# Reading a Binder Interface on an Hpt Domain

## The target and its site

The target is an Hpt domain-containing protein from Pseudarthrobacter, possibly shown here as a single domain. Hpt domains are helical proteins that relay phosphoryl groups in bacterial signalling.

Target sequence: MKEHMAIHAGGQVFDTAALTNLAEQLQSVTAARNYAEAFVDLLPERYEHILDALGNDDIPASLNAVLSLKANAHMVGSLAMEQTCQTLYRYVRAGDTSAAAQYAPLLSADIHAATEAIAEFLNAVPRWHDK

The site lies mostly on helices. One stretch runs from L22 to I50 and includes Y35, D41 and R46; the other runs from N64 to M75. It mixes greasy residues with charged ones.

The binder is a 79-residue minibinder. Its helix 1 lies near target residues L22, Q25, L26 and M75, while its helix 2 reaches from N64 past R46 to T30.

Starting sequence: MSSSIKKLIKIILIIIKRFIQDVVKEYTDEEGVKDVVEWFKELLKAMLKKYIGDEDEDEYKIIKEIIDKLADRVVELQQ

Co-folded model of the target and the binder:
């Protein structure tokens, strides 16, 4: 079986160990679940903000928005999204806004895949249902 | 200060610490840190709103204030 990280650019997406580790550190499965749910709820707004910054050729705003999403994706375990953000960050930092704009639509697929994977995990694994 | 607030503060500190560790490697200036911290505050507040629930509005107001103060501290420490 393929590793979680390597399954799909947009489909594999999600390392359940990240949320399990967060739940252990917080001593609360509920808190970790609510973090993942909040992350998913904000994804459309985060995506539109990144597209707006890139569309305005606003390099500082683009770097900050992409890095912000990358950090949040890392914490929740959205590995494919984190990788896409890292690549976008490198293009924008190098001043290659054309490459960044061509690459950015991949983030939409990452968002869709992360939303589905997280929802599936939170709903299918009994300890992640509200007890 | 209630024990429920103490638990919430512990949750906030753990999450902020992990955020700082992940973000600091990528930042070189204060203005970038402010923007990233603002985005993170929004996520953290949304998460805690779900965790606390609507019934505890006073608790949420206290926690929002604490988050804002801690976020300001994070920005200050990145100078």
């Amino acid at each position: 079986m393929k590793e979680h990280m390597a399954i799909h650019a947009g489909g594999q997406v999600f390392d359940t160990a990240a949320l399990t580790n967060l739940a252990e550190q917080l001593q609360s499965v509920t808190a970790a679940r609510n973090y993942a749910e909040a992350f998913v709820d904000l994804l459309p707004e985060r995506y539109e903000h990144i597209l707006d910054a890139l569309g305005n050729d606003d390099i500082p705003a683009s770097l900050n928005a992409v890095l912000s999403l990358k950090a949040n994706a890392h914490m929740v375990g959205s590995l494919a999204m984190e990788q896409t953000c890292q690549t976008l960050y490198r293009y924008v930092r190098a001043g290659d806004t054309s490459a960044a704009a061509q690459y950015a639509p991949l983030l939409s697929a990452d968002i869709h895949a992360a939303t589905e994977a997280i929802a599936e995990f939170l709903n299918a694994v009994p300890r992640w249902h509200d007890k | 200060m209630s024990s429920s607030i103490k638990k919430l503060i512990k949750i906030i500190l753990i999450i902020i610490k992990r955020f700082i560790q992940d973000v600091v490697k990528e930042y070189t200036d204060e203005e970038g840190v402010k923007d990233v911290v603002e985005w993170f505050k929004e996520l953290l507040k949304a998460m805690l709103k779900k965790y606390i629930g609507d019934e505890d509005e006073d608790e949420y107001k206290i926690i929002k204030e604490i988050i804002d103060k801690l976020a300001d501290r994070v920005v200050e420490l990145q100078q």

All structures and outcomes here are computed, not measured, so they say what a model expects and not what an experiment has shown. Each trial mutates the parent sequence, meaning the best design so far.

## Helix 1 and the L43 pocket

Trial 1 touches both helices. If I15L, E26R and L43F were adopted together, would they be worth keeping for binding purposes?

Prediction: No, binding declines with them, and the parent sequence stays. Binder L15 still rests against target L26 and Y35, as I15 did. F43 keeps Y35, A38, F39 and L42 but loses N72, and binder E42 loses its salt bridge with target R46. R26 brings a positive charge near target K70, and that repulsion may contribute.

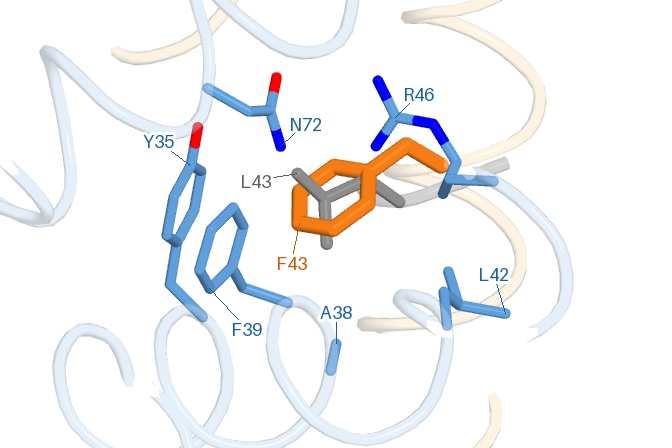
Close-up of L43F with target residues Y35, A38, F39, L42, R46 and N72; the old side chain is gray, the new one orange and the target's residues blue. The close-ups each come from a single predicted structure, whose polar contacts are dashed; some don't hold up in repeat predictions, and the text doesn't count them.

Trial 2 stays on helix 2. Do E42K and L43Q compromise binding relative to the parent sequence?

Prediction: Yes, they compromise it, and neither is carried forward. Binder E42 pairs with target R46; K42 pairs with target E45 instead. Q43 keeps most of leucine's neighbors and adds hydrogen bonds to R46 and N72. A likely cost is charge: a lysine at 42 cannot neutralize R46 as glutamate does.

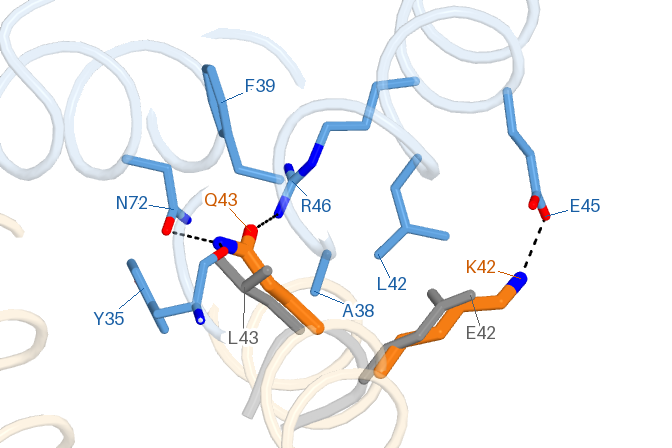
Close-up of E42K and L43Q with target residues Y35, A38, F39, L42, E45, R46 and N72.

Trial 3 pairs one position on each helix. Would I15V and K50Q be a step backward for this binder?

Prediction: Yes, binding worsens, and the parent sequence is unchanged. V15 keeps I15's contacts with target L26 and Y35. Binder K50 sits against N34, E37 and A38 and forms a salt bridge with D41, whereas Q50 only grazes N34, E37 and D41. Glutamine is neutral, so losing the charge pair with D41 is a plausible reason.

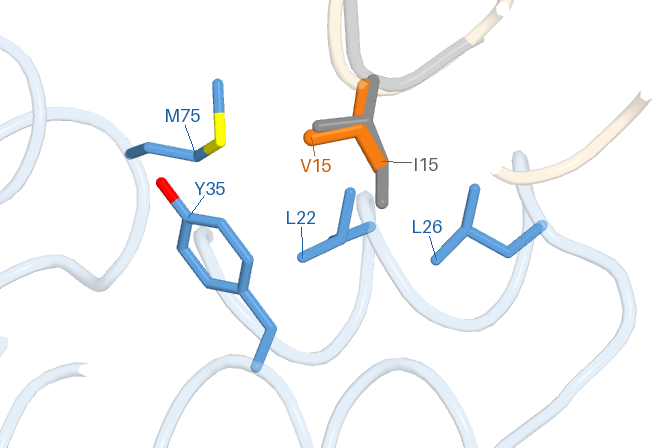
Close-up of I15V with target residues L22, L26, Y35 and M75.

Trial 4 returns to position 43. Do R18K, E26A and L43I reduce binding to the target?

Prediction: Yes, they reduce it, and all three are dropped. K18 still lies against target L22 and M75 but gives up R18's hydrogen bond to Q25. Position 26 has no steady target contact before or after. I43 holds Y35, F39 and N72 while losing A38 and L42. That thinner greasy contact may matter, though the trial cannot separate it from the other changes.

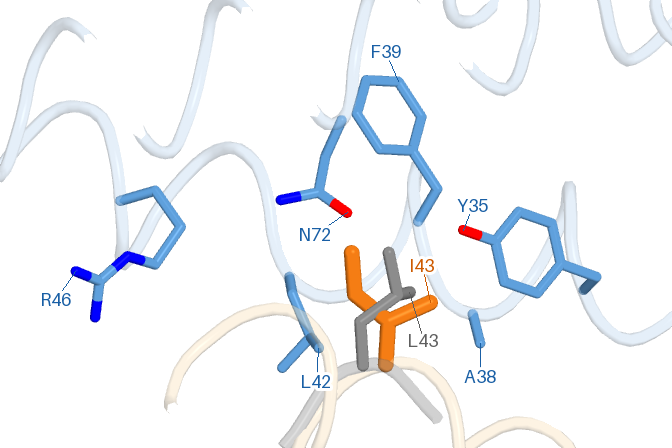
Close-up of L43I with target residues Y35, A38, F39, L42, R46 and N72.

## The middle of both helices

Trial 5 spans three positions. If E26I, V36Q and E42R were adopted, would they be worth keeping for binding purposes?

Prediction: No, binding declines sharply with them, and the parent sequence stays. I26 merely brushes target L67, and Q36 still rests on S68 as V36 did. R42 swaps E42's salt bridge with R46 for one with E45. Elsewhere, binder D35 loses its hydrogen bond to N64. Replacing a negative charge beside R46 with a positive one is a plausible part of the loss.

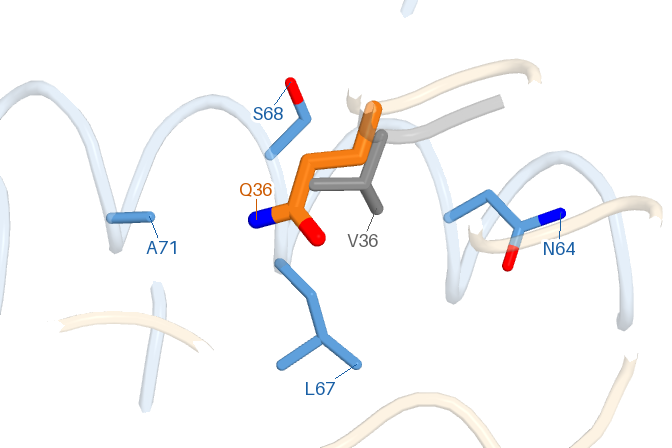
Close-up of V36Q with target residues N64, L67, S68 and A71.

Trial 6 puts a large side chain on helix 1 and a small one on helix 2. Do I14W and Y51S compromise binding relative to the parent sequence?

Prediction: Yes, they compromise it, and neither is kept. W14 retains I14's contacts with target Q25 and L26 and adds L22, but binder R18 loses L22 and K10 loses its hydrogen bond to Q27. S51 hydrogen-bonds to N34 yet gives up Y51's contacts with T30 and A31. Serine is probably too small to fill the tyrosine's place.

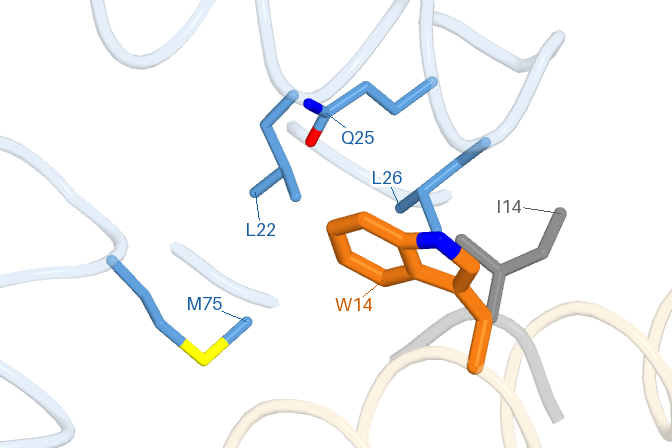
Close-up of I14W with target residues L22, Q25, L26 and M75.

Trial 7 works near the end of helix 1. Would D22A and E26Q be a step backward for this binder?

Prediction: Yes, binding worsens by a large margin, and the parent sequence is unchanged. D22 only grazes target H74 and M75; A22 only grazes A71. Q26 gains contact with L67 and a backbone hydrogen bond to Y89. Binder E42, however, loses its salt bridge with R46, and K10 its hydrogen bond to Q27. With contacts both won and lost, they do not clearly explain so large a drop.

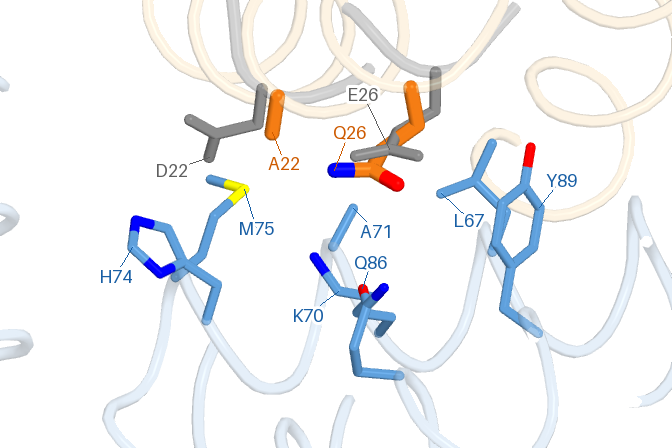
Close-up of D22A and E26Q with target residues L67, K70, A71, H74, M75, Q86 and Y89.

Trial 8 changes one position on helix 1 and two on helix 2. Do R18F, E42L and Y51H reduce binding to the target?

Prediction: Yes, they reduce it greatly, and none is carried forward. F18 lies against target L22, Q25 and M75 but lacks R18's hydrogen bond to Q25. H51 keeps T30 and A31 and adds a hydrogen bond to N34. Binder L42 makes only slight contact with target L42, and the salt bridge with R46 is gone. An uncharged leucine leaves R46 without its partner, which may be part of the problem.

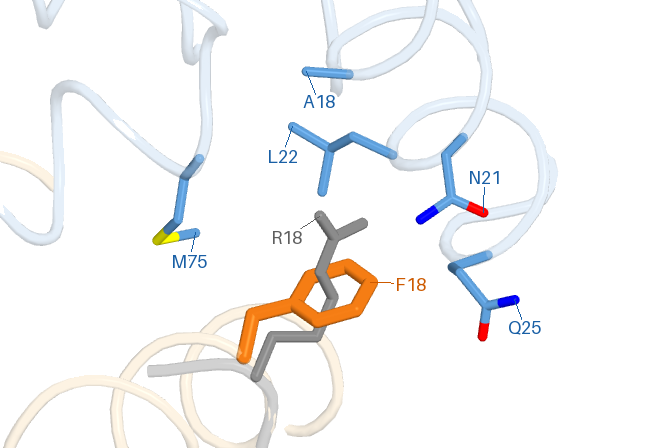
Close-up of R18F with target residues A18, N21, L22, Q25 and M75.

## The N64 to S68 edge

Trial 9 again combines both helices. If F19L, D35E and L43I were adopted, would they be worth keeping for binding purposes?

Prediction: No, binding declines heavily with them, and the parent sequence stays. L19 loses F19's slight contact with target M75. E35 still rests against N64 but without D35's hydrogen bond. I43 keeps Y35, L42 and N72 and loses A38 and F39, while binder K50 trades its packing on E37 for a salt bridge there. These modest shifts do not account for the size of the drop.

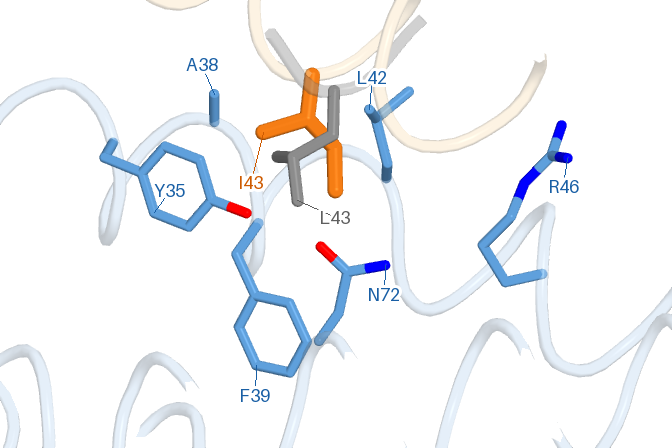
Close-up of L43I with target residues Y35, A38, F39, L42, R46 and N72.

Trial 10 makes three conservative swaps. Do R18K, D35E and V36I compromise binding relative to the parent sequence?

Prediction: No, together they are an improvement, and all three enter the parent sequence. K18 keeps target M75 but loses R18's contact with L22 and hydrogen bond to Q25. E35 still rests on N64, and its backbone now hydrogen-bonds to S68. I36 reaches L67, and its backbone also bonds to S68. Isoleucine is larger than valine and equally greasy, so the L67 contact may help, but no single mutation can be credited.

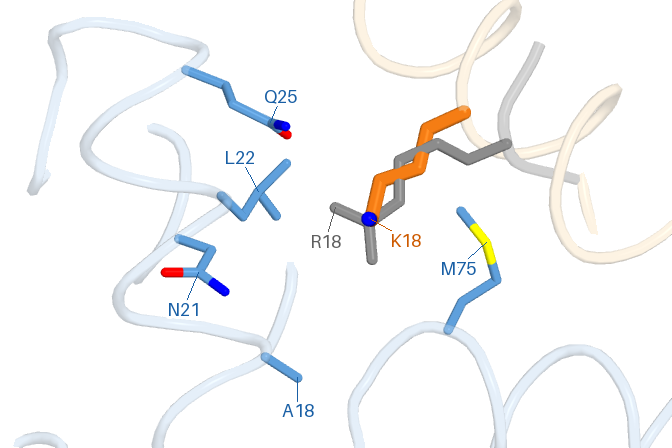
Close-up of R18K with target residues A18, N21, L22, Q25 and M75.

Trial 11 builds on that new parent sequence. Would K10P and E42R be a step backward for this binder?

Prediction: Yes, binding worsens by a large margin, and neither is kept. Binder K10 now only grazes target Q27, and P10 has no steady contact. R42 once more exchanges the salt bridge with R46 for one with E45. The backbone hydrogen bonds from E35 and I36 to S68 also vanish. Proline fits poorly inside a helix, which may add to the damage.

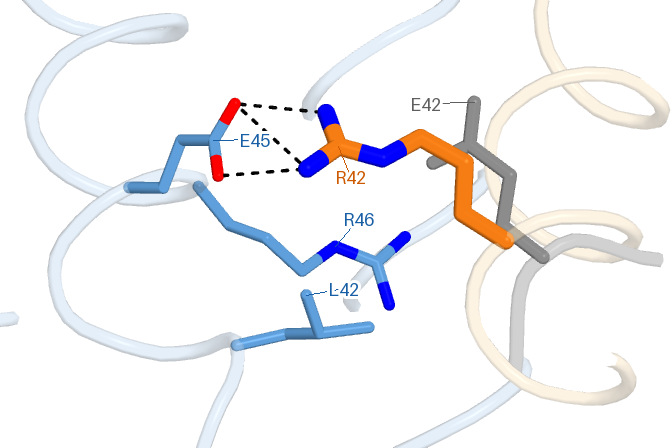
Close-up of E42R with target residues L42, E45 and R46.

Trial 12 moves to the start of helix 2. Do E31N and G32A reduce binding to the target?

Prediction: No, the pair increases it, and both join the parent sequence. N31 grazes target N64 just as E31 did. G32 has no steady contact, while A32 lightly meets N64 and L67. These contacts are too slight to explain the gain. Alanine generally suits a helix better than glycine, so a steadier helix 2 is one possible reason.

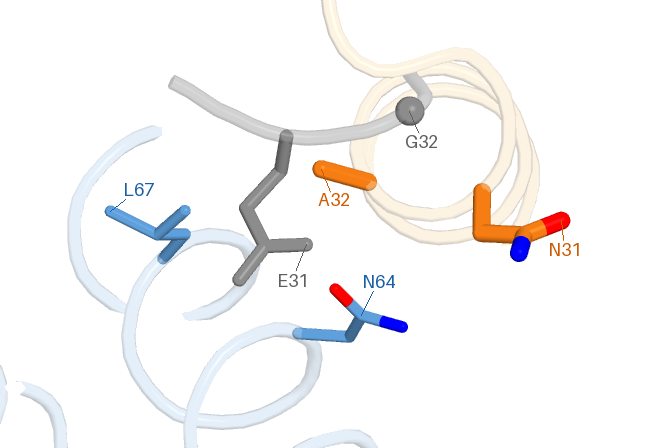
Close-up of E31N and G32A with target residues N64 and L67, the old binder laid onto the new pose.

## Aromatics and the far end of helix 2

Trial 13 replaces three aromatic residues. If F19N, Y27A and F40P were adopted, would they be worth keeping for binding purposes?

Prediction: No, binding declines severely with them, and the parent sequence stays. N19 gains a hydrogen bond to target N72, where F19 only grazed M75. A27 loses Y27's contact with L67. P40 touches S68 and N72 lightly, and binder V23 loses A71 and M75. Alanine is too small to replace the tyrosine against L67, which is one likely cost among several.

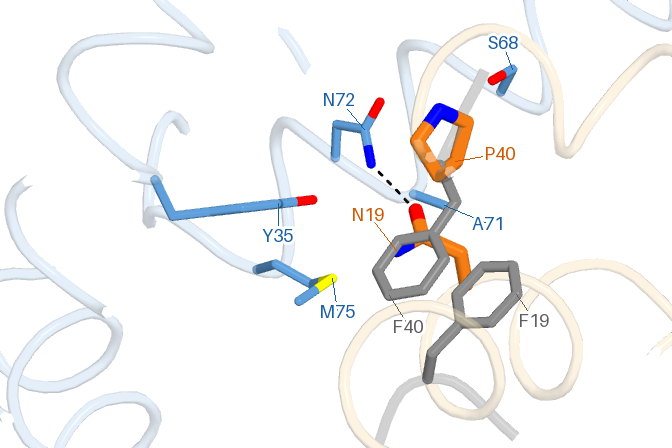
Close-up of F19N and F40P with target residues Y35, S68, A71, N72 and M75.

Trial 14 adds bulk at two positions and removes it at a third. Do F19Y, A46M and K50G compromise binding relative to the parent sequence?

Prediction: Yes, they compromise it badly, and none is carried forward. Y19 gains contacts with target A71, N72 and M75 and a hydrogen bond to S68. M46 settles against D41 and L42, which A46 had scarcely met on its L42 side. G50 only grazes N34, losing E37, A38 and the salt bridge with D41. Glycine has no side chain to carry that charge, a plausible reason for some of the loss.

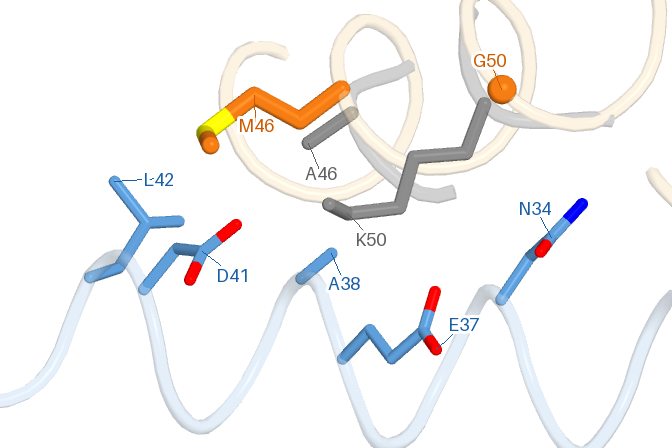
Close-up of A46M and K50G with target residues N34, E37, A38, D41 and L42.

Trial 15 includes the large aromatic of helix 2. Would S3K, K10R and W39F be a step backward for this binder?

Prediction: No, more like standing still, and the parent sequence is retained. K3, like S3, has no steady contact. R10 hydrogen-bonds to the backbone of target L26. Binder W39 lies against R46, H49, A65, S68 and L69, with a backbone hydrogen bond to R46; binder F39 loses that bond and shifts toward target F39, L42 and N72, keeping R46 and L69. Phenylalanine is still a large aromatic, which may limit the cost.

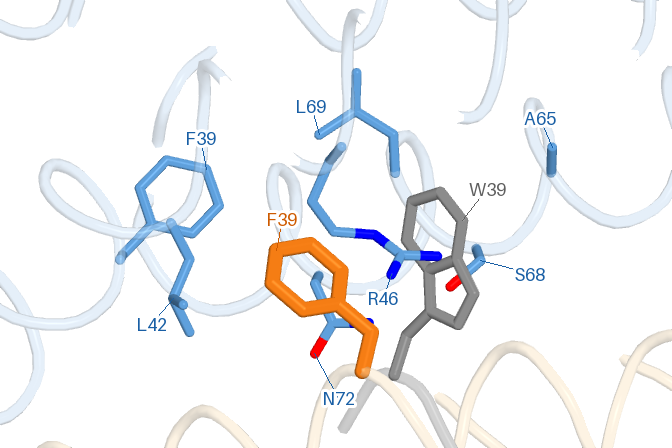
Close-up of W39F with target residues F39, L42, R46, A65, S68, L69 and N72.

Trial 16 keeps one of those ideas and adds two more. Do K10R, L43I and A46K reduce binding to the target?

Prediction: No, binding holds at about the same level, and the parent sequence is again retained. R10 bonds to the backbone of target L26 as before. I43 this time keeps all of L43's neighbors, and K46 rests against A38, D41 and L42. Against this, binder W39 loses A65 and its backbone hydrogen bond to R46. The gains and losses may simply offset each other.

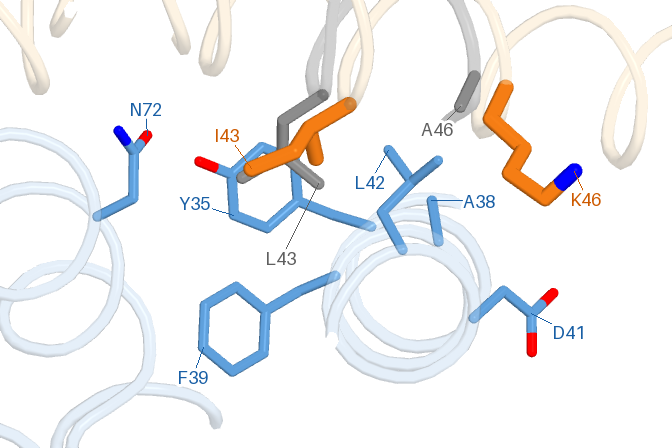
Close-up of L43I and A46K with target residues Y35, A38, F39, D41, L42 and N72.

## The whole interface

The trials end here, and the overall best is the sequence from trial 12. It carries R18K, E31N, G32A, D35E and V36I, and is predicted to bind far better than the start.

Final sequence: MSSSIKKLIKIILIIIKKFIQDVVKEYTDENAVKEIVEWFKELLKAMLKKYIGDEDEDEYKIIKEIIDKLADRVVELQQ

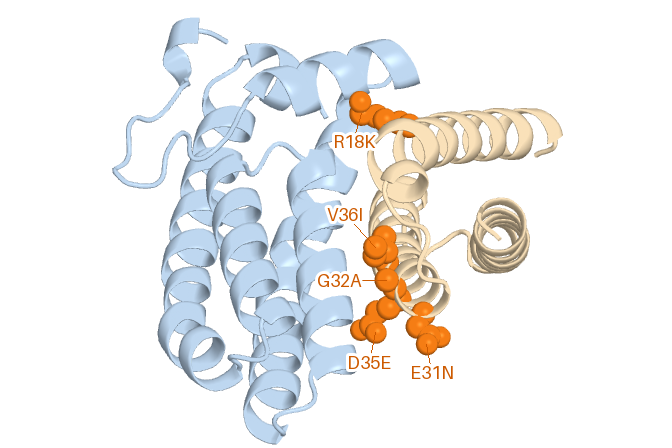
The whole final complex, with the target pale blue, the binder pale orange and the side chains that differ from the start shown as orange spheres.

What this target wants, as far as the predictions favor anything, is a greasy core with well-placed charges around it. Binder I11, I14 and I15 cover L26, and L43 fills the pocket between Y35, A38, F39, L42 and N72. No replacement at 43 came out ahead, though isoleucine appeared in one trial that broke even. W39 covers R46, H49 and A65; a large aromatic seems to suit that place.

Charge matters at two positions. An acid at 42 faces R46, and every trial that replaced it fared worse. A lysine at 50 answers D41 and E37, and both trials that removed it also lost ground. Near N64 to S68, glutamate at 35 and isoleucine at 36 belong to a favorable combination, although D35E also appeared in a losing one. Lysine at 18 is similarly mixed, so its own effect remains open.

The predictions advise against a positive or greasy residue at 42, a neutral one at 50, proline within the helices, and shrinking Y27 or Y51. Changes at F19 also always came with large losses, even when they added contacts. Because every trial combined mutations, these are leanings, not isolated effects.